Mutating a nanobody against a Bacteroidota deaminase domain protein

The target is a CMP/dCMP-type deaminase domain-containing protein from Bacteroidota: MDKHQRFLNAAFEISTTVLPVTKQGARLAALIVYKGKVLSVGTNRKKSHPFQNRYRKNDSAIYLHAETDAIKKALREKDDLSKCTLYIARARGSEKYGFNPGLARPCVGCMRAIVDFGIRKVFYTTNEIGVYEEL

The starting binder is a nanobody (VHH): QVQLVESGGGLVQAGGSLRLSCAASGFTISEALVYWYRQAPGKEREWVAAIYPTGNTKEYADSVKGRFTISRDNAKNTVYLQMNSLKPEDTAVYYCYVLTEDSYWGQGTQVTVSA

A model of the two together, with the target as the first chain:
């Protein structure tokens, strides 16, 4: 199994433990990795946060996204994220009926944060099992 | 072979304390991100606490903040969850989850808090 798929599998596993922010909301997790070590894990959260407000795509998008949560937490561990890799996973389904991967492409607001902090390697799950994309 | 073993669970009266341990073998826990989760019967698994690789960054769910403390002892290759002021709603199986290049779950330890 390639290195990126291993990190995406770990992110996917975490995403299955995330309660959706809204009834139709996604279960998302993001990892920031530096030299093979996971610096941080972010999940989508119900709570608004000043960091997310800076990168939100519109005024009603006030919930903290997994990517921006992961970046915020990684900055507590390391002050330069430019050599880090970001992995984003989405889980669809439930514990009762089983989980499958979903498309986890970053939104426009999260893309701005990724660029601002210099993160050049980004991988995310798709709707197809075992298939990921690079930005 | 990687193994995680939780211990320290049991039956305790409300207001009491327990200390859970998550002992790792087959890898070094000092560079890992470690989570505690819990799961009550019929409910989804709930995140409880995290300790980050430096050990200086820790996070807690709102429901346990101020009562629970996560810590790491690198010499013993072990992560702890100190649980104070326990409430009946803290009753659950508690799991440690360790993230390095791969992810690992422990087998769980039962905590039961009686009124």
């Amino acid at each position: 199994m390639d290195k990126h798929q291993r990190f995406l599998n770990a992110a996917f596993e975490i995403s299955t433990t995330v309660l959706p922010v809204t009834k139709q909301g996604a279960r998302l997790a993001a990892l920031i990795v530096y030299k093979g070590k996971v610096l941080s894990v972010g999940t989508n959260r119900k709570k608004s946060h000043p960091f997310q407000n800076r990168y939100r795509k519109n005024d009603s998008a006030i919930y903290l996204h997994a990517e921006t949560d992961a970046i915020k937490k990684a900055l507590r561990e390391k002050d330069d994220l430019s050599k880090c890799t970001l992995y984003i996973a989405r889980a669809r389904g439930s514990e009762k009926y089983g989980f499958n991967p979903g498309l986890a492409r970053p939104c426009v607001g999260c893309m701005r944060a990724i660029v601002d902090f210099g993160i050049r390697k980004v991988f995310y799950t798709t709707n197809e099992i075992g298939v990921y994309e690079e930005l | 072979q990687v193994q995680l073993v939780e211990s320290g669970g049991g039956l305790v009266q409300a207001g009491g304390s327990l200390r859970l341990s998550c002992a790792a073998s087959g890898f070094t826990i000092s560079e890992a991100l470690v989570y505690w989760y819990r799961q009550a019967p019929g409910k989804e698994r709930e995140w409880v606490a995290a300790i980050y690789p430096t050990g200086n960054t820790k996070e807690y769910a709102d429901s346990v903040k101020g009562r629970f403390t996560i810590s790491r002892d690198n010499a013993k290759n072990t992560v702890y969850l100190q649980m104070n002021s326990l409430k009946p709603e803290d009753t659950a199986v508690y799991y440690c989850y360790v993230l390095t290049e791969d992810s690992y779950w422990g087998q769980g330890t039962q905590v039961t808090v009686s009124a």

Numbering runs sequentially along each chain, without an antibody scheme. All structures and binding effects here come from prediction, not laboratory measurement.

The site has three parts. The nanobody's CDR3 lies along a target helix bearing R6, F7, A10, E13 and I14. CDR1 meets the target strand from K37 to V41, and CDR2 reaches another helix at target K73, R76 and E77. Each mutant is built on the current lead, initially the starting binder. Mutated positions always belong to the binder.

The first mutant is Y52T+T57Q, in CDR2. Y52 packs against target S40, K73 and E77, while T57 touches target R76 and hydrogen-bonds to E77. With these mutations, the complex is predicted to be far less stable. No reliable pose emerges, and the two effects cannot be separated.

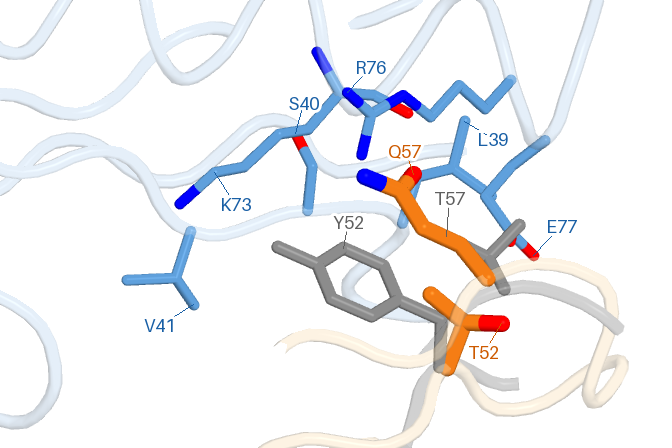
Y52T+T57Q overlaid on the lead's pose near target S40, K73, R76 and E77, with old side chains gray, new ones orange and target residues blue. Only one of the repeated predictions is pictured each time, with dashes for its possible hydrogen bonds; a bond that most other predictions lack is treated as absent in the text.

Y52D changes the same tyrosine alone. For predicted binding, it is a large step backward. Again there is no trustworthy pose, but a carboxylate here could be repelled by target E77.

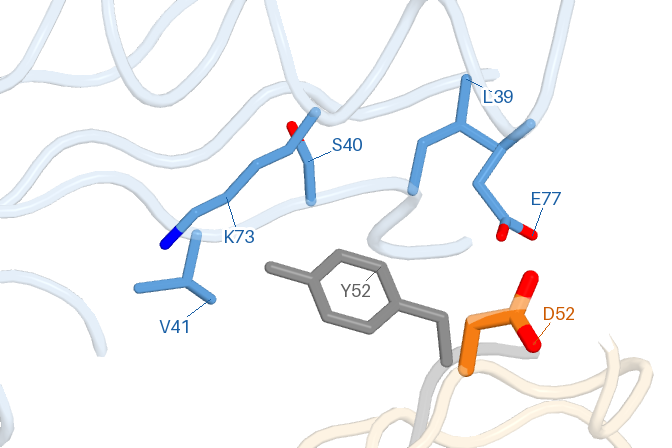
Y52D overlaid on the lead's pose near target S40, K73 and E77.

L33N+Y52G removes that ring and replaces a CDR1 leucine that rests on target S40 and V41. This sequence is predicted to bind about as tightly as the current lead, which stays. N33 hydrogen-bonds to the backbone of target V38, G52 hardly reaches the target, and binder P53 settles against target E77. The ring appears dispensable, at least when other contacts can compensate.

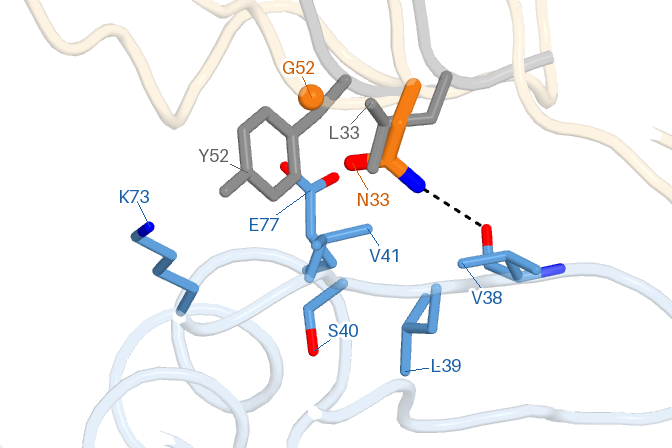
L33N+Y52G with target V38, S40, V41 and E77.

E59Y replaces a CDR2 glutamate that forms salt bridges with target K73 and R76. It is predicted to weaken the association greatly. The pose is uncertain, but a neutral tyrosine cannot form those bridges, suggesting that this basic patch needs an acidic partner.

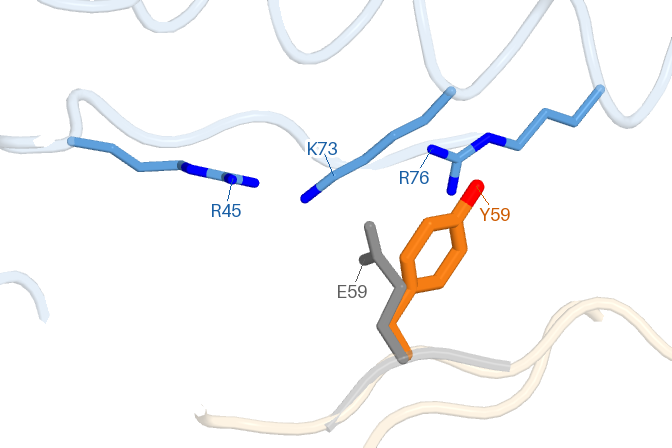
E59Y overlaid on the lead's pose near target R45, K73 and R76.

In P53R+L99Y, the CDR2 proline only grazes target V38, L39 and E77, while the CDR3 leucine packs against target I14 and V38. The modelled complex becomes far less stable and has no dependable pose. Both replacements are bulkier, and either might crowd the interface.

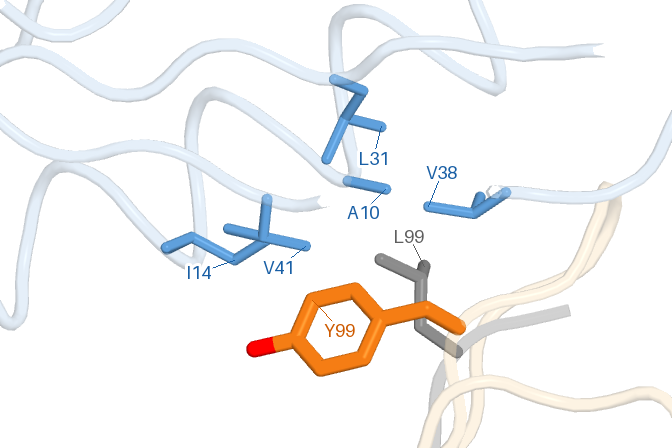
L99Y with target I14, L31 and V38.

Y97H alters a CDR3 tyrosine lying against target I14. It is a predicted improvement in binding and becomes the current lead. Histidine keeps that contact, and binder T100 gains a backbone hydrogen bond with target V38, though framework Y37 loses its bond to target T17. The smaller ring may let CDR3 settle more comfortably.

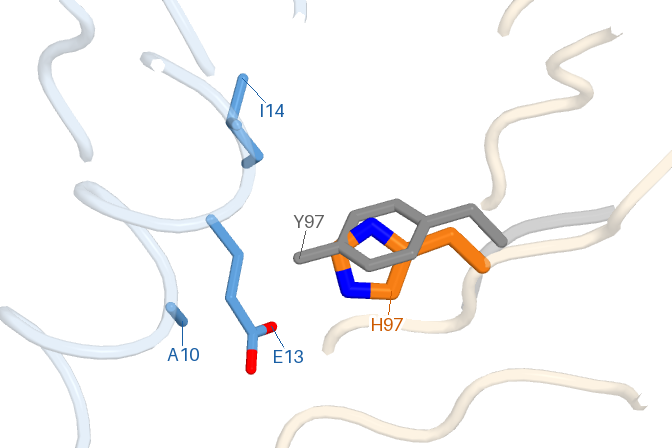
Y97H with target A10, E13 and I14.

Y35R changes a CDR1 tyrosine that contacts target V41. The new sequence is predicted to bind more tightly and is carried forward. Arginine still touches V41 and makes no salt bridge. Elsewhere, binder Y52, L99 and S103 pick up packing against target L39, I14 and A10 respectively, while T100's backbone bond disappears. Removing the ring may allow neighbors to fit better.

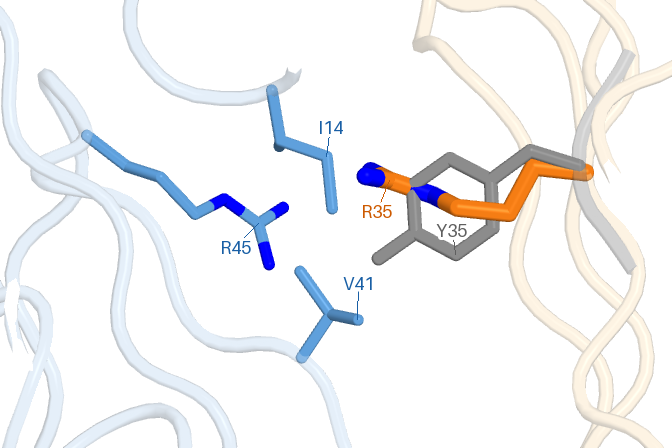
Y35R with target I14, V41 and R45.

T100L replaces a CDR3 threonine that just brushes target F7, G36 and V38. The predicted association weakens sharply, leaving no credible pose. Such faint contacts do not explain the loss, though threonine might support the loop's shape.

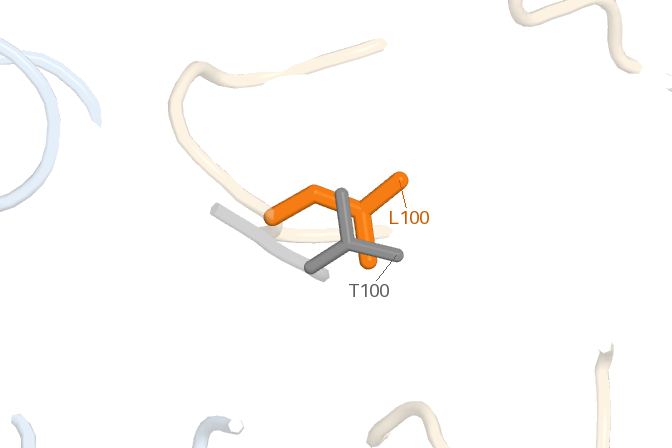
T100L overlaid on the lead's pose, with no target residue close enough to draw.

L33V+T57S trims the leucine on target S40 and V41 and the threonine on target R76 and E77. The complex is expected to be less stable. V33 trades target S40 for V38, S57 loses the hydrogen bond, and binder P53 loses its packing against target L39 and E77. Either truncation could be responsible.

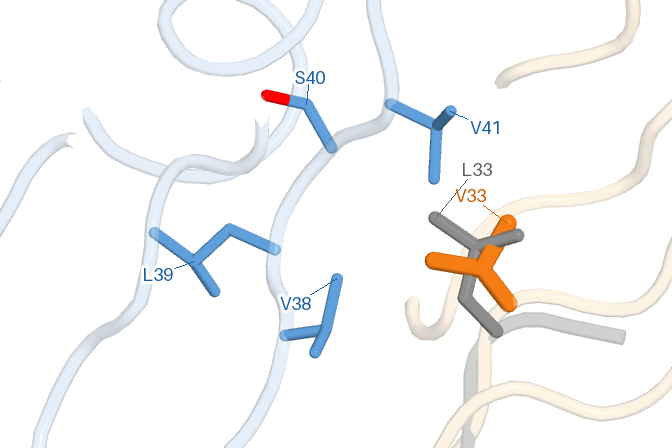
L33V with target V38, S40 and V41.

E31D+P53F shortens a CDR1 glutamate salt-bridged to target K37 and enlarges the proline, which now packs against target L39 and E77. Predicted binding takes a large step backward. D31 keeps the bridge, but F53 contacts target K37 instead of the proline's partners, and binder Y52 loses target L39. The phenyl ring may fit poorly here.

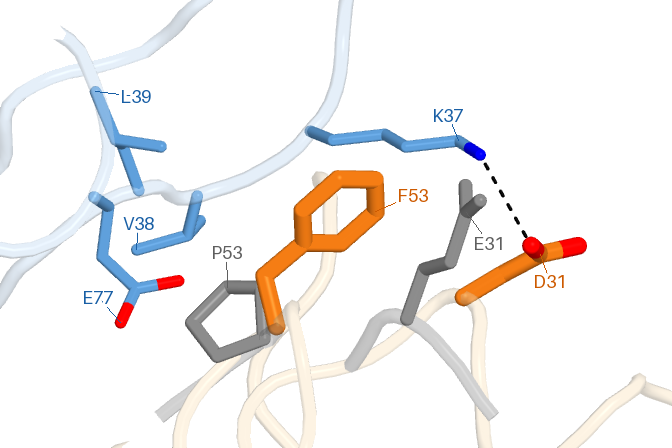
E31D+P53F with target K37, L39 and E77.

E31D alone shortens the same partner of target K37. Predicted tightness is essentially unchanged, so the current lead stays. D31 touches the lysine without a salt bridge, suggesting that the bridge adds little. This also points to P53F as the main problem in the preceding pair.

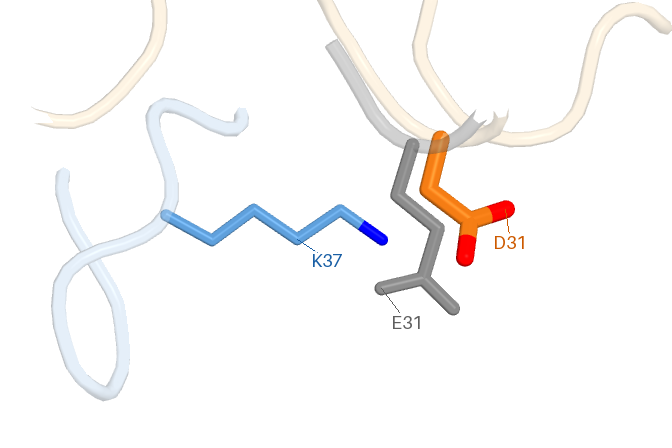
E31D with target K37.

L33A+S103M cuts back the leucine on target S40 and V41 and replaces a CDR3 serine that touches target A10 and hydrogen-bonds to E13. The modelled association is much weaker. A33 reaches only target V38, while M103 spreads over target N9, A10 and E13 without the hydrogen bond. Binder E31, Y52 and P53 also lose contacts. Too little bulk at 33 or too much at 103 could have shifted the fit.

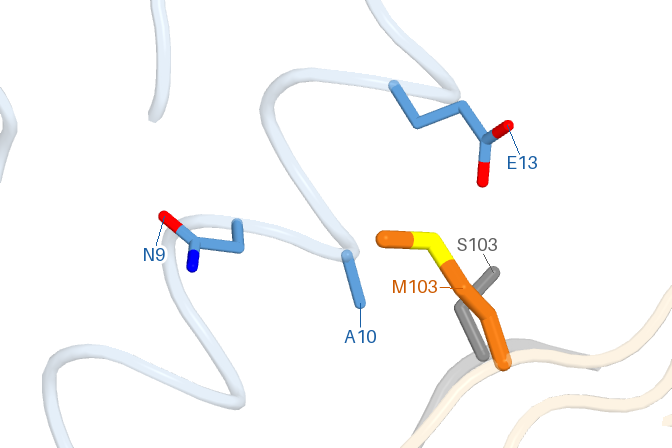
S103M with target N9, A10 and E13.

R35I replaces the arginine lying against target V41. The complex is predicted to be about as stable as before, and arginine is retained. Isoleucine scarcely reaches V41, and binder Y52 loses target L39. The earlier gain therefore probably owed more to removing tyrosine than to adding charge.

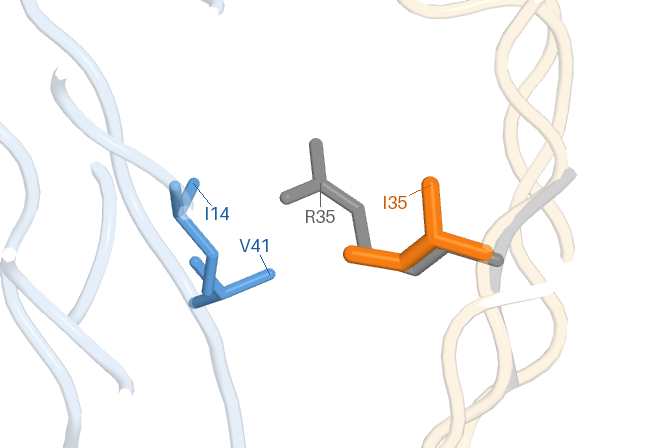
R35I with target I14 and V41.

P53I+D102V changes the proline on target L39 and E77 and a CDR3 aspartate salt-bridged to target R6. The pair improves predicted binding and becomes the current lead. I53 packs against target K37 and L39, and its backbone hydrogen-bonds to target E77. V102 gives up the bridge, but binder E101 keeps its own to R6 and gains target K3, while L99 gains target L31. Some contacts go, including binder E31's salt bridge. Unlike proline, isoleucine has a backbone NH to donate, which may help, but neither mutation can be credited alone.

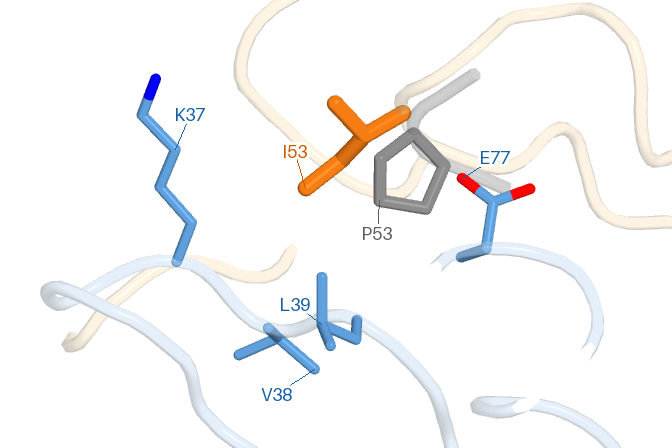
P53I with target K37, L39 and E77.

Y52S+S103G shrinks the tyrosine covering target L39, S40, K73 and E77 and the serine bonded to target E13. The sequence is predicted to bind about equally tightly and is not adopted. S52 hydrogen-bonds to target E77 and binder L33 regains target V41. These gains may offset the lost bond to E13, the backbone bonds from binder I53 and T54 to E77, and binder E59's bridge to target R45.

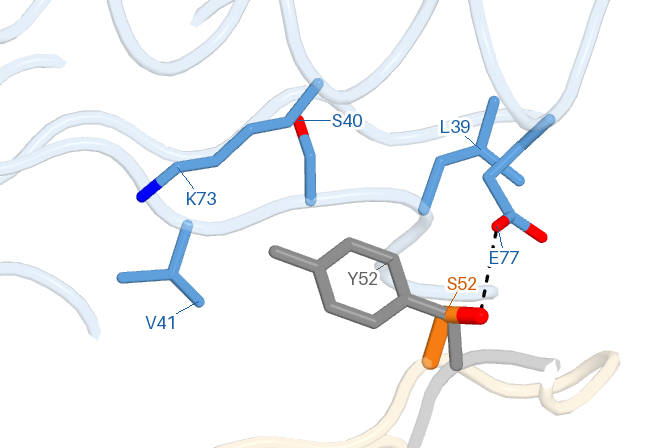
Y52S with target L39, S40, K73 and E77.

E101F replaces the CDR3 glutamate that packs against target K3, R6 and F7 and forms a salt bridge with R6. It greatly weakens the predicted association. Phenylalanine still touches R6 and F7, but the bridge and K3 contact vanish, and binder L99 loses target L31. With D102 already gone, this probably removes the loop's only charge partner for R6.

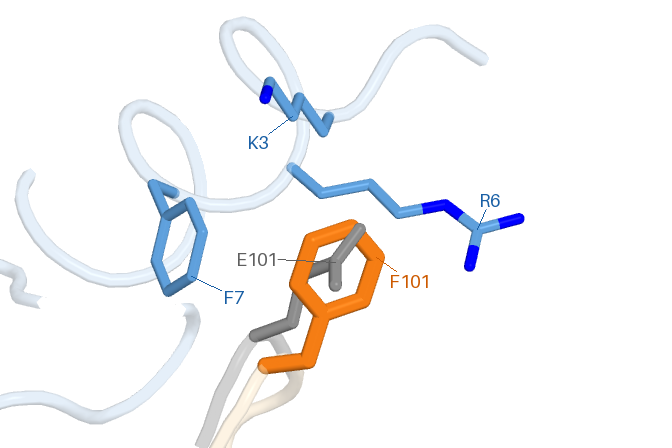
E101F with target K3, R6 and F7.

The best design overall carries Y35R+P53I+Y97H+D102V. It is predicted to bind far better than the start, with moderate confidence in the modelled interface: QVQLVESGGGLVQAGGSLRLSCAASGFTISEALVRWYRQAPGKEREWVAAIYITGNTKEYADSVKGRFTISRDNAKNTVYLQMNSLKPEDTAVYYCHVLTEVSYWGQGTQVTVSA

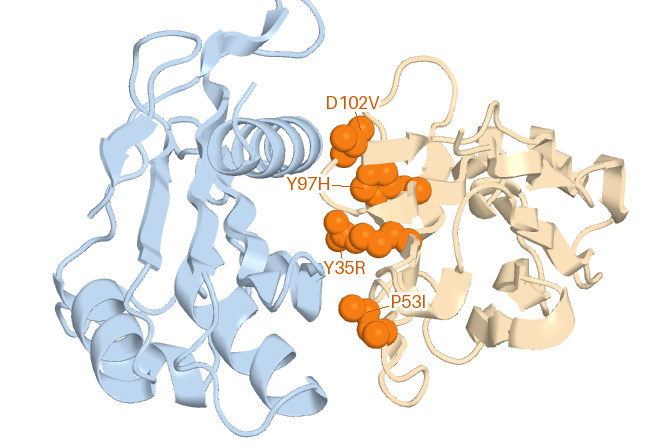
The final complex, with the target pale blue, the binder pale orange and side chains that differ from the start as orange spheres.

Against this target, the predictions favor an acidic residue at each of two basic patches: binder E59 for target R45 and K73, and binder E101 for target R6. Between them, they favor medium-sized aliphatic side chains along the target strand, namely binder L33, I53 and L99, although the evidence for these comes from paired mutations. Histidine is preferred to tyrosine at 97, and arginine or isoleucine to tyrosine at 35. Target E77 is served by hydrogen bonds from binder T54, T57 and the backbone of I53, and target E13 by binder S103 and W105. Binder positions 31 and 102 seem not to need their salt bridges, and 52 can be small in some combinations. The predictions disfavor aspartate at 52, leucine in place of T100, aromatic replacements for either key glutamate, and probably phenylalanine at 53.